Mutating a minibinder against a Chloroflexus forkhead-associated protein

The target, a forkhead-associated protein from Chloroflexus or possibly one domain of it: MSRELTLIGVSGSRTGQQIVVNRRSMVIGSARQCDIVLHDRQVLERHAEIVQALERWFVAPLDGSALVALNGQRISSRQRLQNGDLLSIGSATFKVADR

The starting binder, a helical design of 94 residues: EVDLFELLIEALEERREEARRNPGDFRALREIVRRLERSVRDFERMTGIPLRYLRRLLRRIRRRSRTARQAFRNIMRFIRFAIRYVRYMRRLNQ

The site on the target combined a hydrophobic patch (Ala53, Leu54 and Phe58) with the acidic Glu55 and the basic Arg24, Arg56, Arg78 and Arg80. From the binder's first helix, Leu7 and Leu8 lay against the patch, Glu10 and Glu14 formed salt bridges to target Arg56, and Arg15 paired with target Glu55. From its second helix, Met46 rested on the patch, Arg35 paired with target Glu55, and Asp42 with target Arg24. All structures and binding outcomes here were computed, not measured.

The first mutant carried L8M and E31W, which left predicted binding about as it was. Binder Leu8 had rested against target Leu54, whereas the more flexible methionine only grazed it. Position 31, in the second helix, made no lasting contact with either side chain. The starting design remained the running best.

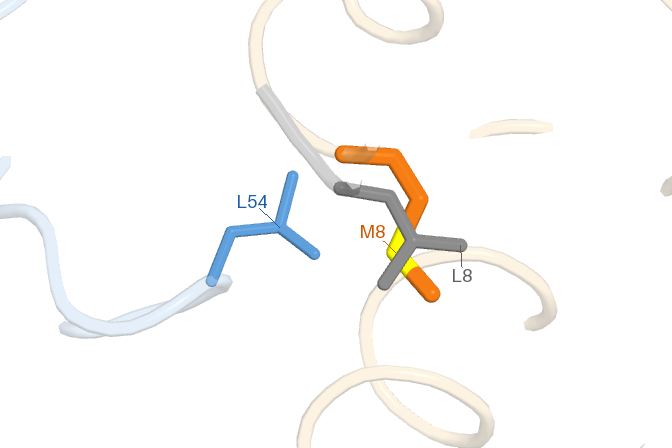
L8M beside target Leu54, with the old side chain in gray, the new one in orange and the target in blue. Only one of the repeated predictions is pictured each time, with dashes for its possible hydrogen bonds; the text goes by what most predictions agree on, which may be fewer bonds.

When introduced together, V2E and R38Q improved predicted binding. In the binder's opening loop, Val2 had brushed target Phe58 and Arg78, while Glu2 settled against target Arg80. In the second helix, Gln38 kept the contact with target Arg24 without placing a positive charge beside it. Both mutations plausibly suited this basic surface, though neither could be credited alone. The mutant became the running best.

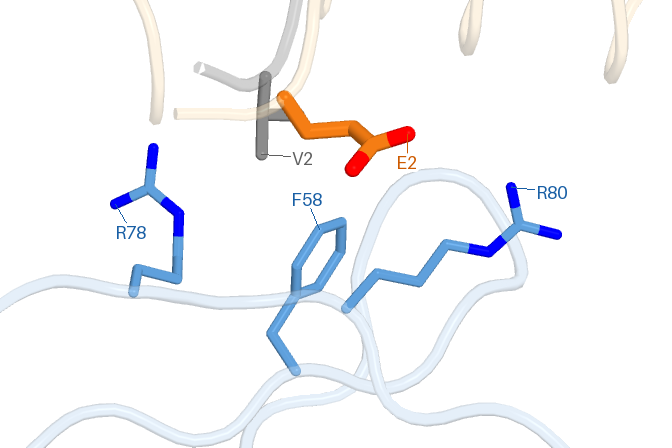
V2E with target Phe58, Arg78 and Arg80.

With E2W and E14D, the complex was predicted to be less stable. Binder Trp2 still lay against target Arg80, and Asp14 still paired with target Arg56, so the contacts did not explain the decline. The lost loop charge or the shorter reach of aspartate might have mattered. Neither mutation was kept.

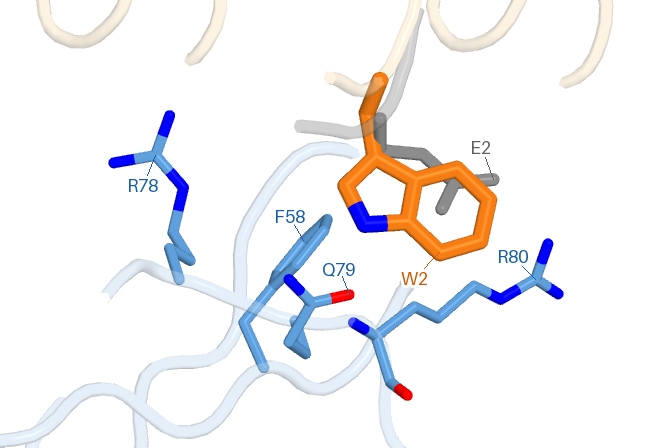
E2W with target Phe58, Arg78, Gln79 and Arg80.

E1Y, S39I, D42F and R45Q together greatly weakened predicted binding and were discarded. The mutant could not be placed reliably on the target, so its contacts were unknown. Binder Asp42 had paired with target Arg24, fitted against target Ala53 and Leu54, and hydrogen-bonded to the latter's backbone. A phenylalanine side chain could supply neither polar interaction, which made D42F a reasonable but unproven suspect.

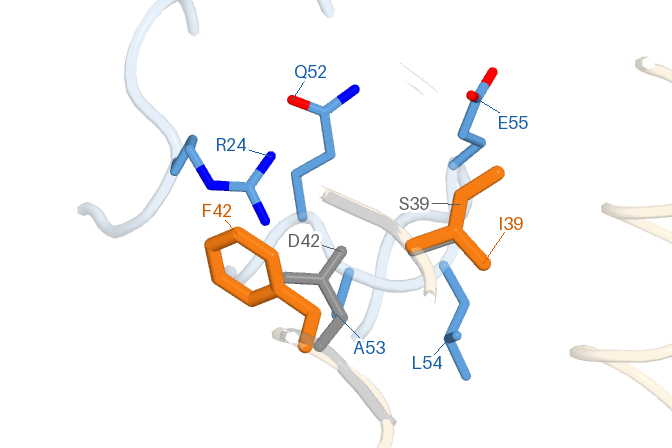
D42F and S39I, laid onto the earlier design's pose, near target Arg24, Ala53, Leu54 and Glu55.

Introducing E1D, L7A, A11L and R35A had little effect on predicted binding, although the interface rearranged. Binder Ala35 lost the salt bridge to target Glu55, while Leu11 filled in against target Leu54 and Glu55, and position 7 traded target Phe58 for Leu54. Binder Asp1 and Asp3 paired with target Arg78, and binder Leu4 reached target Phe58 and Arg78, but contacts with target Arg24 and Arg80 were lost. Gains and losses may have cancelled, and the running best stood.

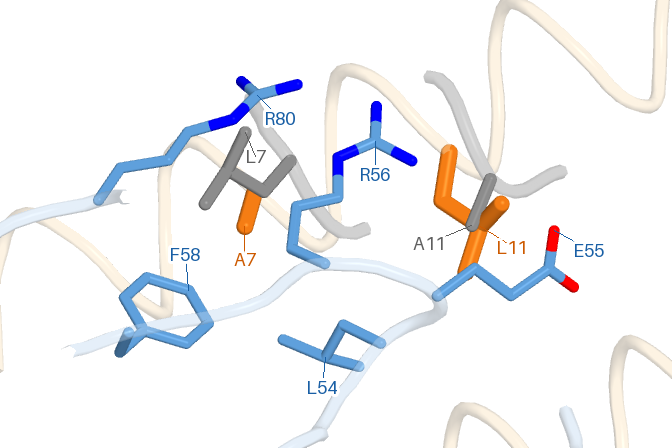
L7A and A11L among target Leu54, Glu55, Arg56 and Phe58.

Once the binder acquired R15L, the modelled complex was more stable. Leu15 stayed against target Glu55 but gave up the arginine's salt bridge. Since binder Arg35 already paired with that glutamate, a second arginine may have added little, and leucine may have let the first helix sit better. Consistent with this, binder Ala11 now nestled against target Leu54 and Glu55, although binder Met46 left target Ala53. R15L was carried forward.

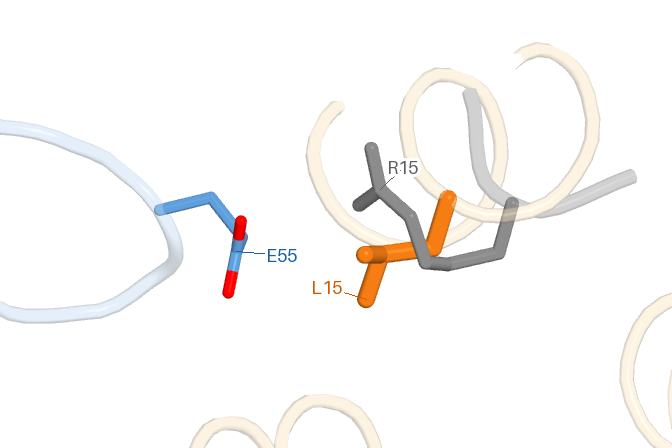
R15L beside target Glu55.

R45Q, in the second helix, left predicted binding essentially unchanged. Binder Arg45 had sat near the like-charged target Arg24, whereas Gln45 made no persistent contact. Removing an apparent repulsion brought no clear benefit, perhaps because the arginine was free to turn toward solvent. The mutation was not kept.

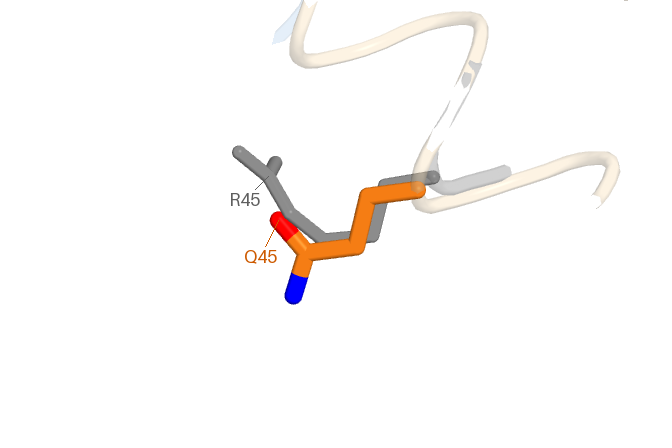
R45Q, with no target residue near enough to be drawn.

When placed in the first helix, L4E and A11Y impaired predicted binding. Each looked attractive locally, as Glu4 formed a salt bridge to target Arg78 and Tyr11 a hydrogen bond to target Glu55. However, binder Leu8 came away from target Leu54, and binder Leu15 from target Glu55. The bulky ring may have propped the helix off the surface, although its effect was not isolated. Both were dropped.

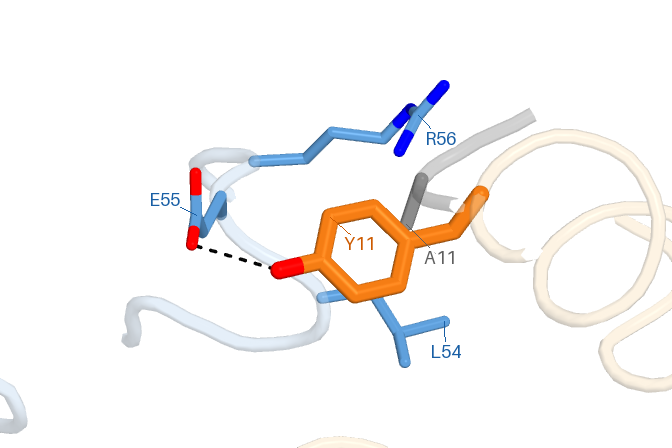
A11Y with target Leu54, Glu55 and Arg56.

With A11K alone, the complex was expected to be less stable. Lys11 gained a salt bridge to target Glu55, but brought positive charge near target Arg56. Target Leu54 also lost its packing with binder positions 8, 11 and 46, and binder Leu15 left target Glu55. The new ion pair apparently could not pay for the repulsion and lost packing, so alanine stayed.

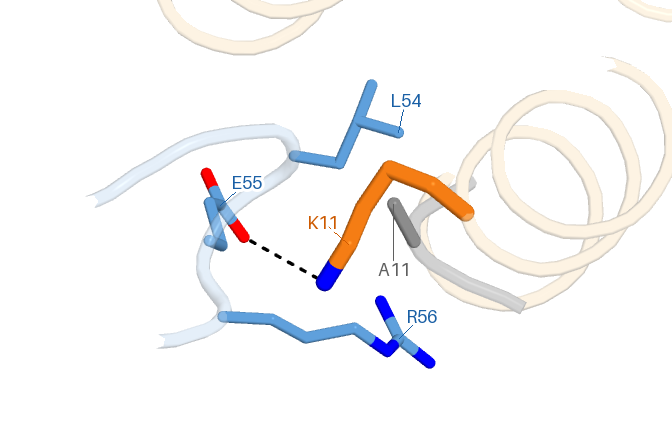
A11K with target Leu54, Glu55 and Arg56.

E10Q in the binder left computed binding much as it was. The salt bridge to target Arg56 became a hydrogen bond from the similarly sized, neutral amide. That may have sufficed because binder Glu14, one helical turn away, still offered the same arginine a negative charge. The running best kept Glu10.

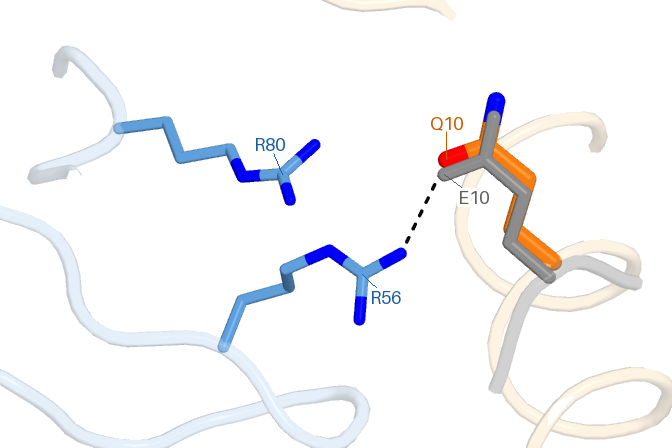
E10Q with target Arg56 and Arg80.

Introduced by itself, R35L severely impaired predicted binding and was rejected. Binder Leu35 only skimmed target Met1 and Glu55, the salt bridge to that glutamate vanished, and binder Leu15 lost its contact there too. The earlier R35A had been tolerated, but alongside other mutations and with binder Arg15 still present. A likely reading was that target Glu55 needed a positive partner, and binder Arg35 now filled that role alone.

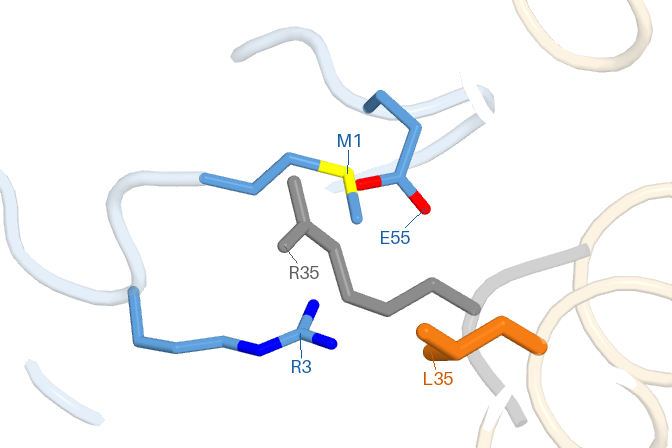
R35L with target Met1, Arg3 and Glu55.

After the binder acquired E1S, E6L, S39V and N93H, the complex was predicted to be more stable. Binder positions 1, 6 and 93 had no lasting target contact before or after. In the second helix, Ser39 had hardly reached target Leu54 and Glu55, whereas the larger, nonpolar valine packed against both, while binder Ala11 lost its contact with target Leu54. S39V was thus the likeliest contributor, though untested alone. All four entered the running best.

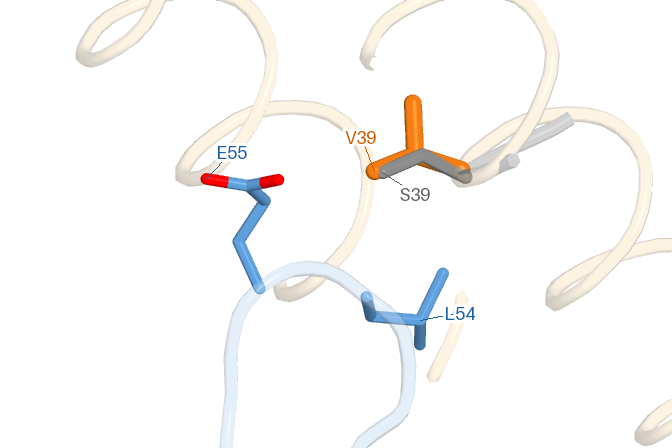
S39V with target Leu54 and Glu55.

E2Y left predicted binding about the same. Binder Glu2, by now paired with target Arg78, gave way to a ring that lay against target Phe58 and Arg78 and hydrogen-bonded to that arginine, including its backbone. Binder Ala11 meanwhile slipped off target Glu55. The richer contacts seemed only to offset what was lost, and Glu2 was retained.

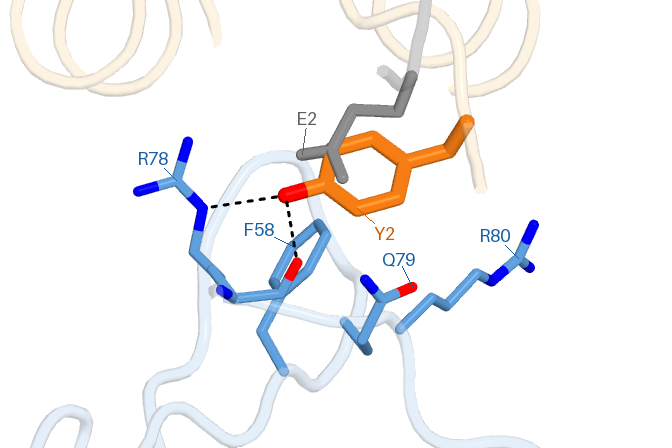
E2Y with target Phe58, Arg78, Gln79 and Arg80.

When introduced as a pair, A11R and V39M impaired modelled binding. Binder Met39 touched the same residues as valine had, but Arg11 lay against the like-charged target Arg56. Binder Leu7 shifted from target Phe58 to Leu54 and Arg56, binder Leu8 left target Leu54, and binder Glu2 lost its salt bridge. The resemblance to A11K pointed toward the arginine without clearing the methionine. Neither was kept.

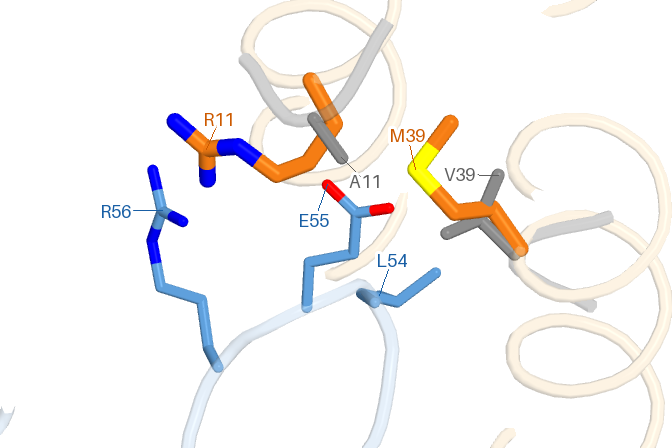
A11R and V39M with target Leu54, Glu55 and Arg56.

With L15Y, the predicted complex was far less stable. Binder Leu15 had only light contact with target Glu55 at this stage, and tyrosine added both packing and a hydrogen bond. Yet the salt bridges from binder Glu2 to target Arg78 and from binder Glu10 to target Arg80 disappeared. Accommodating the ring may have shifted the whole first helix, so leucine stayed.

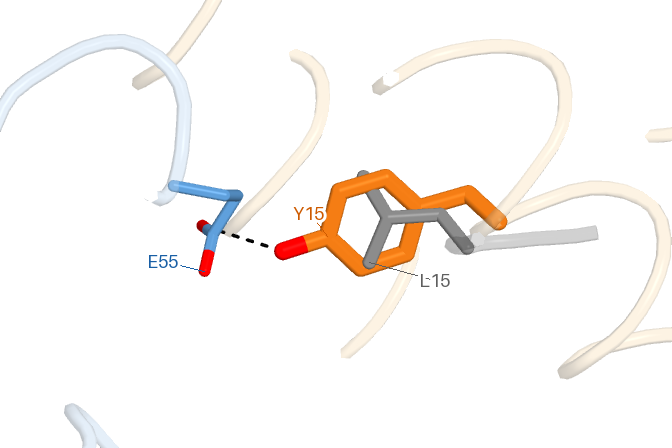
L15Y beside target Glu55.

L15A and Q38R together greatly weakened predicted binding. Binder Ala15 no longer reached the target, and the restored Arg38 sat near the positive charges of target Arg3 and Arg24. The same salt bridges to target Arg78 and Arg80 were lost. Renewed repulsion fitted the earlier gain with R38Q, but the shortened side chain could also have contributed. Both were discarded.

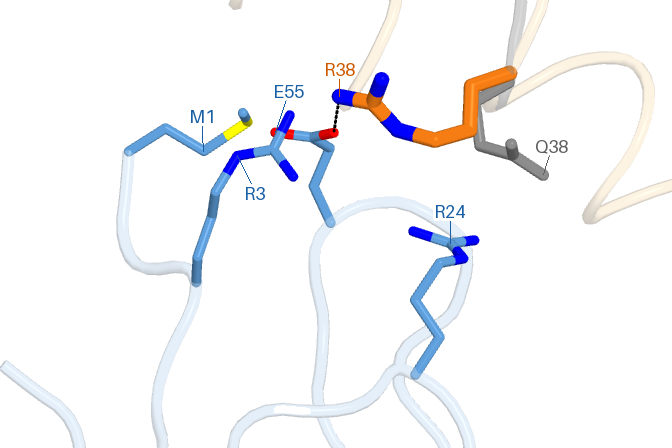
Q38R with target Met1, Arg3, Arg24 and Glu55.

Introducing L8Y and D42E sharply impaired predicted binding. Binder Tyr8 barely met target Leu54. Binder Glu42 kept the salt bridge and backbone hydrogen bond but stopped packing on that leucine, and binder Met46 came off target Phe58 and Arg78. Either larger side chain might have disturbed the fit over the hydrophobic patch, and neither was kept.

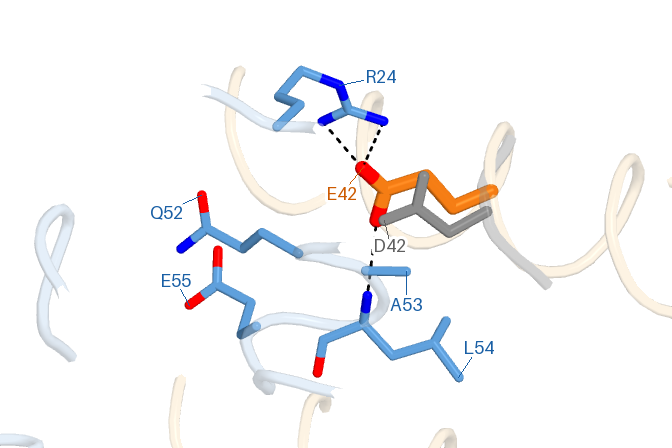
D42E with target Arg24, Ala53, Leu54 and Glu55.

The best design overall carried E1S, V2E, E6L, R15L, R38Q, S39V and N93H. It was predicted to bind far better than the start, with a confidently modelled interface.

Its sequence: SEDLFLLLIEALEELREEARRNPGDFRALREIVRRLEQVVRDFERMTGIPLRYLRRLLRRIRRRSRTARQAFRNIMRFIRFAIRYVRYMRRLHQ

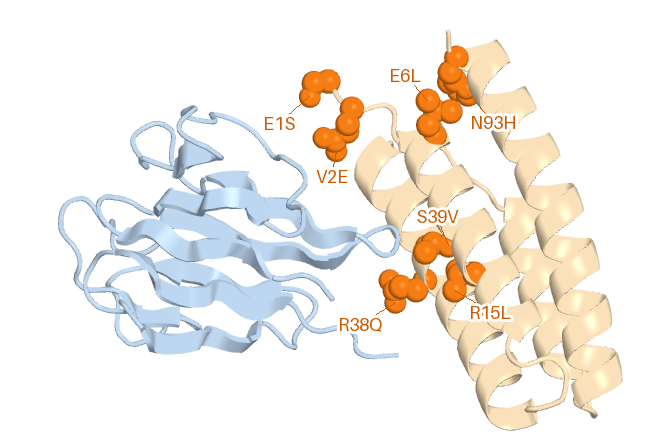
The final complex, with the target in pale blue, the binder in pale orange and side chains that differ from the start as orange spheres.

Taken together, the predictions favored snug nonpolar cover for target Leu54 and Phe58, supplied by binder Leu7, Leu8, Val39 and Met46. Around it they favored matching charges: binder Glu2 for target Arg78, binder Glu10 for target Arg56 and Arg80, binder Glu14 for target Arg56, and especially binder Arg35 for target Glu55. Facing target Arg24, they favored a neutral Gln38 and a short, acidic Asp42 on the binder, although those positions were only varied in combinations. Tyrosine at binder position 2 and glutamine at 10 or 45 were tolerated without gain.

The predictions also favored aliphatic side chains where the binder's first helix passed target Glu55, with alanine at 11 (leucine was tolerated in one combination) and leucine at 15. They argued against aromatic or positive residues at those two positions, against leaving target Glu55 without a positive partner, and against gaining one polar contact at the expense of the packing around target Leu54.